# Reshaping a minibinder against a DUF4031 domain-containing protein

The surface this binder covers on its target, a DUF4031 domain-containing protein, combines strands bearing nonpolar and aromatic side chains, several loops, and a helical stretch rich in positive charge. The binder has 64 residues and meets this surface mainly through its second helix.

Target sequence: MAIYVDFMQIEFKGYKWCHLLADTLQELHDFAALIEVDARLFHRHASYPHYDVTVQMREIAIEYGAIPADRKKIIECAKKLKVELREQIARSEHC

Starting binder: MNALKLKFPDEEADEMIMFLDFIKNAKREGISEKEGIEILRRYKGFSKEQKRALEEEIKILFAQ

Modelled complex:
């Protein structure tokens, strides 16, 4: 069970942005709440579900145990989250 | 089907798609096509050919 941050640094509105991911959606949302990342930064309708976090938030995430991960690990993780999210949506149609 | 997966190896295409996700979200927050292309041009991580393909994707995105 792990939390990941990537190395992308996209310059926007005076900040540099990267991605926060995890092995599961529950772990991802729990960790984001723990470090007080705004829930609106979660992009459930993106091609790959994730949070956008600033480099400052990335450093806090690492202090709380997030793991800097390379492109291959990040994409592997993102694909698993996408499958999990699709399964959650499918189950909620019956509950 | 993402056109980037037709042009680039899967790992490259997936990373480019994550960048495009950022631009899609910024578009919802009101940036223009010009601003989206500028974000791409400032980004240091992609090859010249990858940036050409992403620029085309951004133009298509804003034409919708």
């Amino acid at each position: 069970m792990a939390i990941y941050v990537d190395f992308m640094q996209i310059e926007f509105k005076g900040y540099k942005w990267c991605h926060l991911l995890a092995d599961t959606l529950q772990e991802l949302h729990d960790f984001a709440a723990l470090i007080e990342v705004d829930a609106r930064l979660f992009h459930r309708h993106a091609s790959y579900p994730h949070y956008d976090v600033t480099v400052q938030m990335r450093e806090i995430a690492i202090e709380y145990g997030a793991i800097p991960a390379d492109r291959k690990k990040i994409i592997e993780c993102a694909k698993k989250l996408k499958v999990e999210l699709r399964e959650q949506i499918a189950r909620s149609e019956h509950c | 089907m993402n056109a980037l997966k037709l042009k680039f190896p899967d790992e490259e295409a997936d990373e480019m798609i994550m960048f495009l996700d950022f631009i899609k979200n910024a578009k919802r927050e009101g940036i223009s096509e010009k601003e989206g292309i500028e974000i791409l041009r400032r980004y240091k991580g992609f090859s010249k050919e990858q940036k050409r393909a992403l620029e085309e994707e951004i133009k298509i995105l804003f034409a919708q």

All structures and binding effects here are computed, not measured. Each step mutates the template, meaning the best design so far.

## Step 1: D10→E

Problem: What does lengthening an acidic side chain in binder helix 2, D10→E, achieve?

Solution: Predicted binding is about the same, so the template stays. D10 has no steady partner, while E10 forms a salt bridge with target K79. Binder E11 also meets target R71, and binder K5 no longer sits near the like-charged K79. These contacts look favorable and do not explain the flat result.

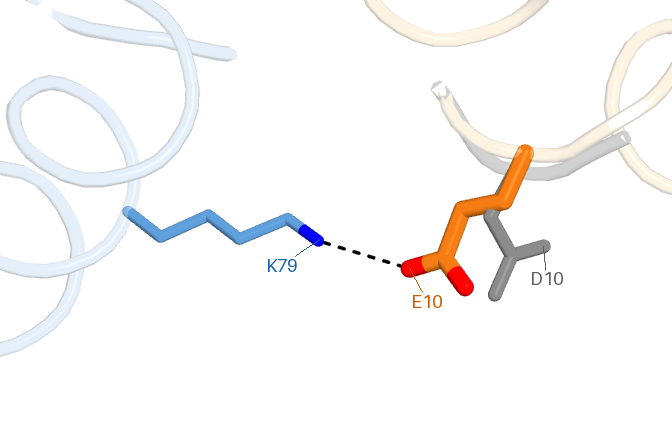
D10→E beside target K79, with the old side chain gray, the new one orange and target residues blue. These views use one predicted model apiece and draw its polar contacts as dashes; the description keeps to bonds found in a majority of the models.

## Step 2: Y43→S

Problem: What follows when Y43→S replaces a ring in a binder loop with a small polar group?

Solution: The modelled interface deteriorates, and Y43 stays. Tyrosine lies against target M8, Q9 and I10, whereas the serine variant cannot be placed reliably on the target. Serine is probably too small to cover that patch.

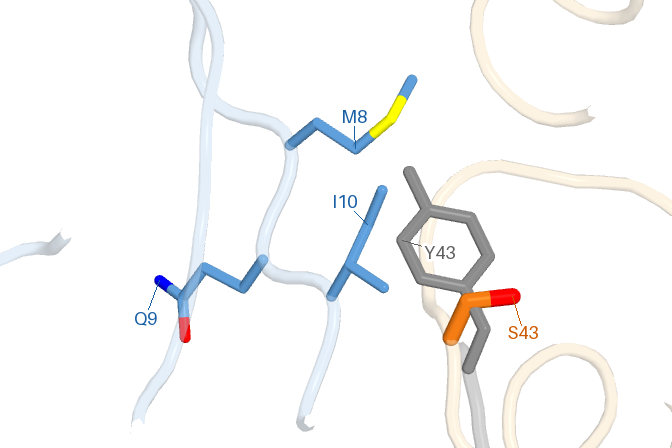
Y43→S with target M8, Q9 and I10.

## Step 3: F22→V + Y43→Q

Problem: How does the binder respond to F22→V + Y43→Q, in helix 2 and the loop respectively?

Solution: It is a far poorer predicted binder, and both mutations are dropped. Binder F22 normally nestles among target I10, F12, W17 and D52, while Y43 covers target M8, Q9 and I10. Without these rings, no dependable bound arrangement emerges. The loss cannot be divided between the mutations.

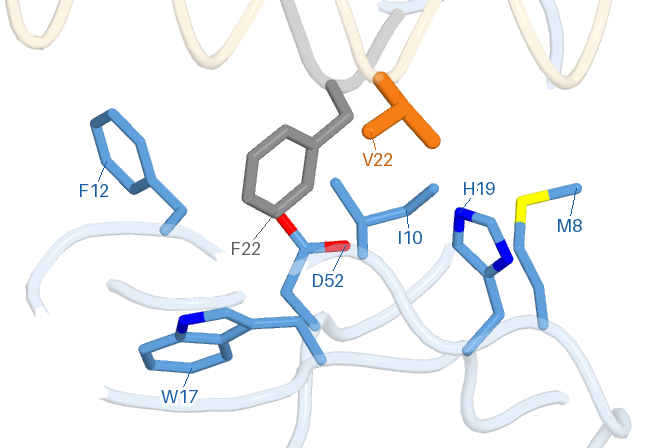
F22→V with target M8, I10, F12, W17, H19 and D52.

## Step 4: F22→I

Problem: Where does F22→I, a branched nonpolar replacement in helix 2, leave the binder?

Solution: The result is a poorer predicted binder, so the template is unchanged. Its position on the target is uncertain, leaving no new contacts to interpret. Nonpolar character alone seems insufficient for the site around target F12 and W17.

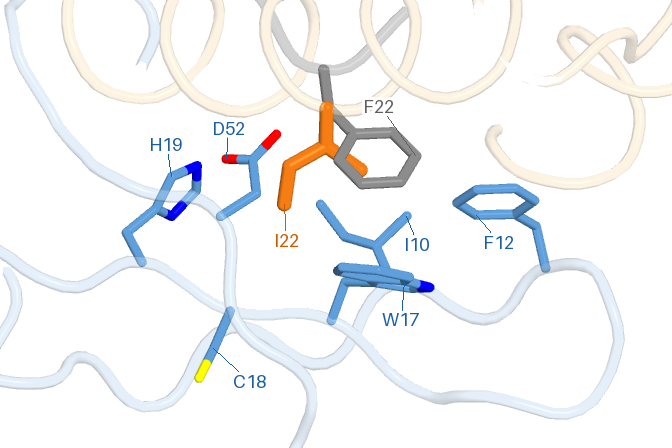
F22→I with target I10, F12, W17, C18, H19 and D52.

## Step 5: F22→Y

Problem: What if F22→Y adds a hydroxyl to the same binder ring?

Solution: The modelled interface deteriorates sharply, and F22 remains. Phenylalanine's defined seat gives way to an unreliable placement of the binder. The site may accommodate the extra polar group badly, though there are no trustworthy contacts to confirm this.

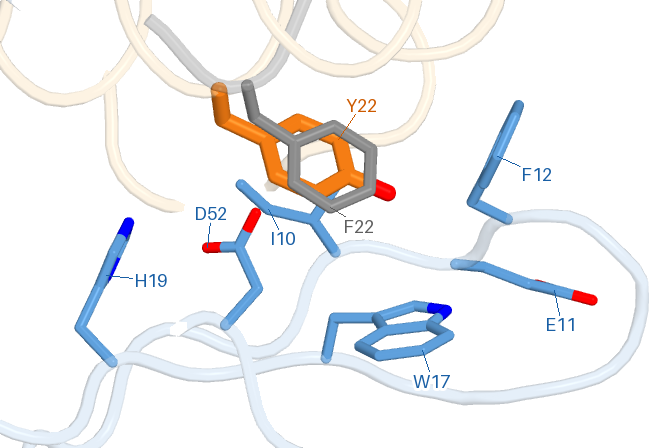
F22→Y with target I10, E11, F12, W17, H19 and D52.

## Step 6: D14→S

Problem: D14→S removes a negative charge from binder helix 2. What is the effect?

Solution: This is a better predicted binder and becomes the template. Serine keeps aspartate's hydrogen bond to target Y48 and its packing against Y48 and I75, but gives up the salt bridge to target K79.

Binder D10 now pairs with K79 instead. Binder K5 hydrogen-bonds to target Y48 and binder E11 touches target K72, although binder M18 leaves target I75. The benefit may come from this reshuffling of neighbors.

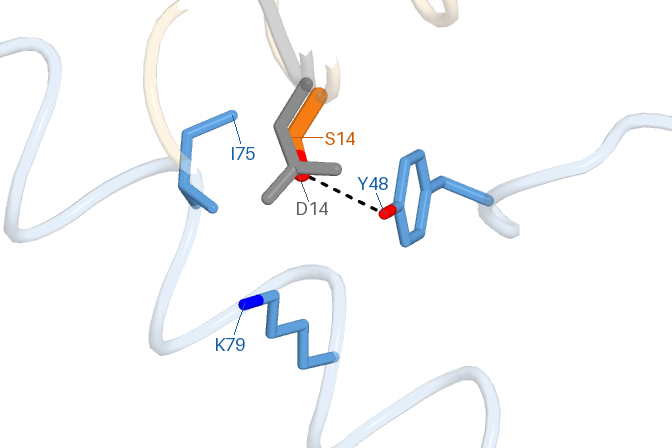
D14→S with target Y48, I75 and K79.

## Step 7: K5→W + K24→Y

Problem: What comes of K5→W + K24→Y, which turns lysines in binder helices 1 and 2 into aromatics?

Solution: The pair makes a poorer predicted binder and is discarded. W5 rests against target Y48 but lacks the hydrogen bond K5 made. K24 only grazed target S47, and Y24 finds no lasting partner. Binder E15 gains contact with target M8. The lost hydrogen bond may matter, but neither mutation is tested alone.

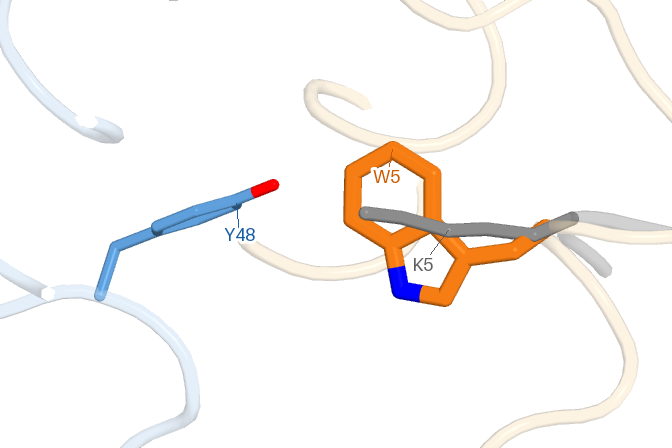
K5→W with target Y48.

## Step 8: E11→K

Problem: How does a charge reversal in binder helix 2, E11→K, play out?

Solution: The modelled interface deteriorates, so glutamate stays. Both side chains touch target K72, but only glutamate forms a salt bridge with target R71. A lysine probably suits this positively charged helix poorly.

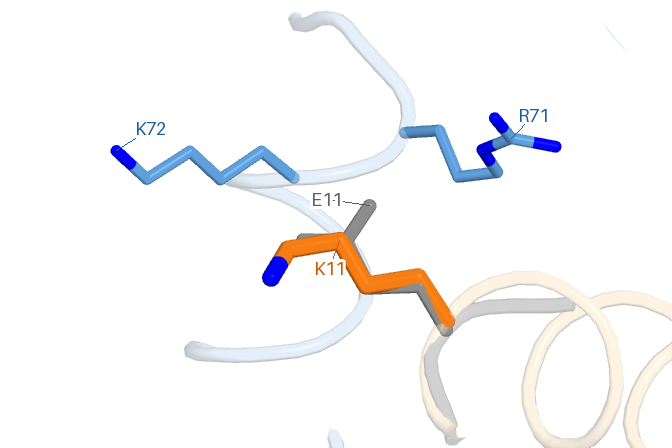
Binder E11→K with target R71 and K72.

## Step 9: E15→Y

Problem: One turn along the binder helix, what does E15→Y do?

Solution: The modelled interface holds roughly level, and the mutation is not kept. Glutamate's salt bridge to target R71 goes, while tyrosine lies against target M8, R71 and I75 and hydrogen-bonds to the M8 backbone. A salt bridge between binder E29 and target K13 also disappears. Gains and losses plausibly cancel.

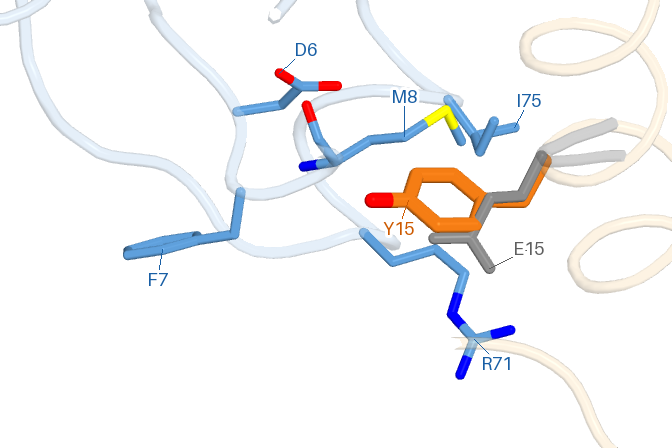
E15→Y with target D6, F7, M8, R71 and I75.

## Step 10: F22→L

Problem: How does leucine compare with phenylalanine in binder helix 2, through F22→L?

Solution: Leucine gives a much poorer predicted binder and is set aside. It still reaches target I10 and W17 but loses F12 and D52, while binder E15 picks up target M8. Together with the isoleucine result, this suggests that a broad, flat ring is needed to span the site.

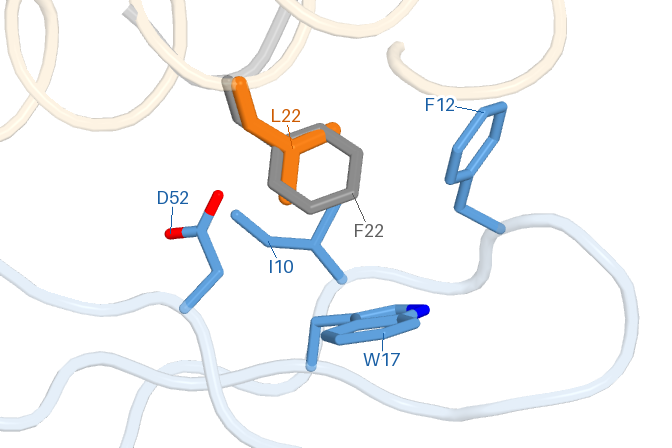
F22→L with target I10, F12, W17 and D52.

## Step 11: M18→W + F19→L

Problem: M18→W + F19→L enlarges one side chain in binder helix 2 and shrinks the next. What is the net result?

Solution: The modelled interface improves, and both mutations enter the template. Methionine touched target H19, Y48 and I74. Tryptophan keeps these and extends to M8, L21, H50 and A78. Binder L19 retains target I10 but gives up the contact F19 had with M8.

Elsewhere, binder E15 settles against target M8 and binder R42 against target E11, while binder S14 and I17 part from target Y48. The large indole may fill this largely nonpolar region more completely, but the gain belongs to the pair.

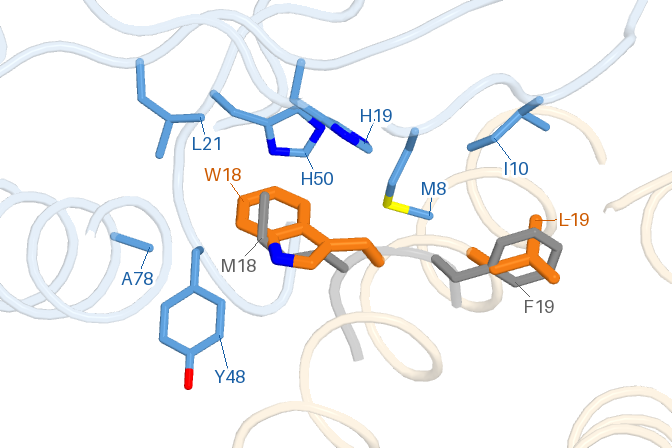
M18→W + F19→L with target M8, I10, H19, L21, Y48, H50 and A78.

## Step 12: Y43→F

Problem: What happens when Y43→F takes the hydroxyl off the binder's loop tyrosine?

Solution: The variant is a poorer predicted binder, so tyrosine is retained. Either ring lies against target M8, Q9 and I10, and the contacts do not reveal why the hydroxyl is preferred.

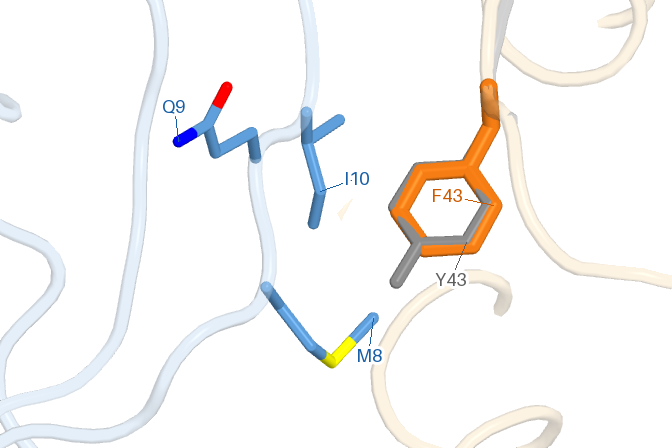
Y43→F with target M8, Q9 and I10.

## Step 13: D10→E

Problem: How does D10→E fare now that binder helix 2 carries S14, W18 and L19?

Solution: It yields a better predicted binder, which becomes the template. Glutamate preserves aspartate's salt bridge to target K79, and its longer chain also reaches target I75. Binder S14 gains a hydrogen bond to target R71, while binder W18 loses touch with target H50. The same mutation made little difference in step 1, so its value appears to depend on its neighbors.

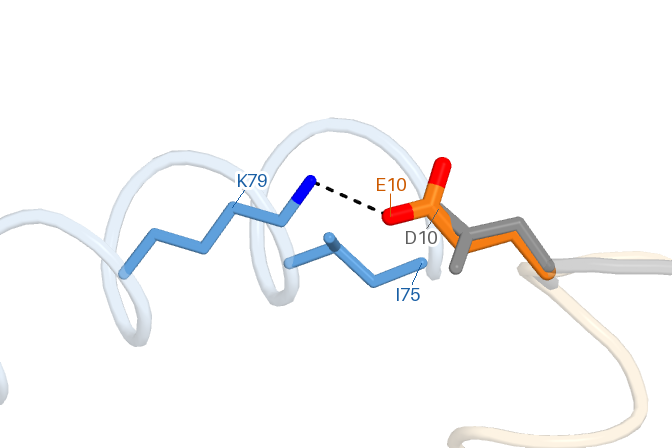
D10→E with target I75 and K79.

## Step 14: S14→E + W18→M

Problem: What results from S14→E + W18→M, which returns an acid and a methionine to binder helix 2?

Solution: The modelled interface deteriorates, and neither mutation is kept. E14 still touches target I75 but lacks serine's hydrogen bond to R71. M18 holds target M8, Y48 and I74 while surrendering H19, L21, R71 and A78.

Binder E15 regains its salt bridge with target R71 and binder D21 rests against target S47, but binder E10 leaves target I75. Reduced packing is a plausible cause, though the mutations' effects cannot be separated.

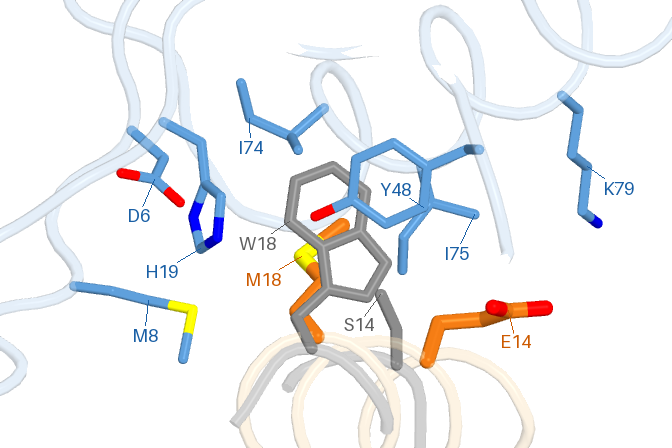
S14→E + W18→M with target D6, M8, H19, Y48, I74, I75 and K79.

## Step 15: F22→Y

Problem: What does F22→Y do in helix 2 of the current template?

Solution: Tyrosine again makes a poorer predicted binder, and F22 stays. The ring keeps target I10, F12 and W17 and adds a hydrogen bond to W17, but loses D52. Binder N25 also separates from target H43, and binder A26 from target F12. Accommodating the hydroxyl seems to cost more nearby than its new bond returns.

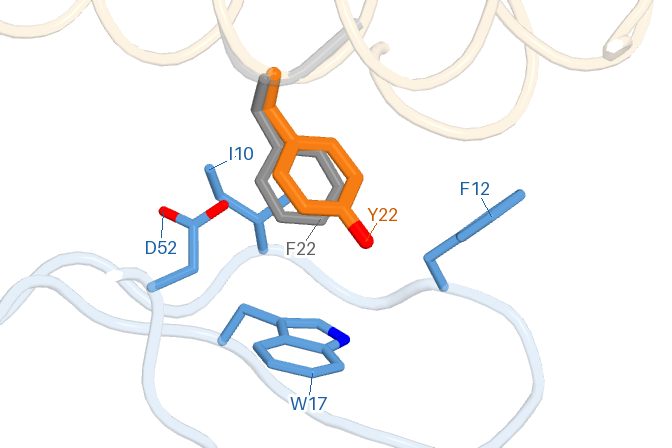
F22→Y with target I10, F12, W17 and D52.

## Step 16: I31→V

Problem: I31→V trims a carbon from a binder loop residue. How does the design respond?

Solution: Predicted binding is essentially unchanged, and the template keeps I31. Both side chains rest against target F12, suggesting that valine is large enough for this contact.

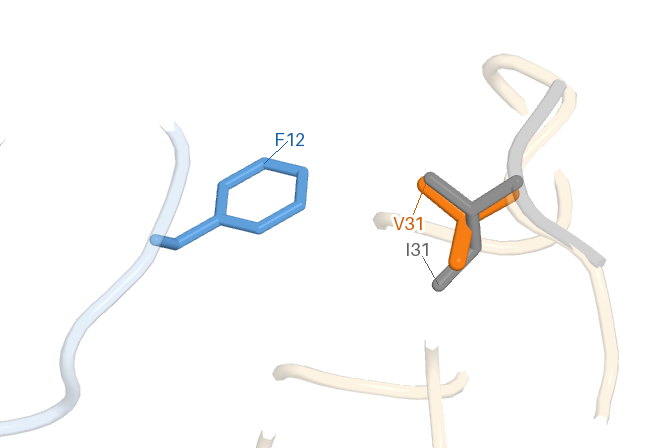
I31→V with target F12.

## The resulting design

The best design carries D10→E + D14→S + M18→W + F19→L. It is a far better predicted binder than the starting design, and its interface is modelled with confidence.

Final binder: MNALKLKFPEEEASEMIWLLDFIKNAKREGISEKEGIEILRRYKGFSKEQKRALEEEIKILFAQ

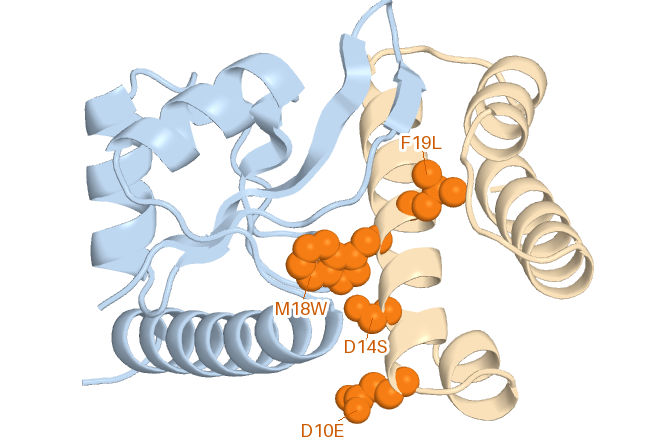
The final complex, with the target pale blue, the binder pale orange and side chains that differ from the start as orange spheres.

## What this target wants from a binder

The predictions favor an aromatic core. Binder position 22 prefers phenylalanine against target I10, F12, W17 and D52, and position 43 prefers tyrosine over target M8, Q9 and I10. Tryptophan at 18, paired with leucine at 19, reaches from the target's strands to its helix.

Along that positively charged helix, the models favor glutamates at binder positions 10 and 11, with a small, neutral serine at 14. Binder D21, N25 and R42 add polar contacts with target S47, H43 and E11 respectively, though no step tests them. Tyrosine at 15 and valine at 31 are tolerated.

The predictions argue against aliphatic residues or tyrosine at binder position 22, serine or phenylalanine at 43, lysine at 11, and the combinations K5→W + K24→Y and S14→E + W18→M. A new contact has to be weighed against whatever the surrounding residues give up.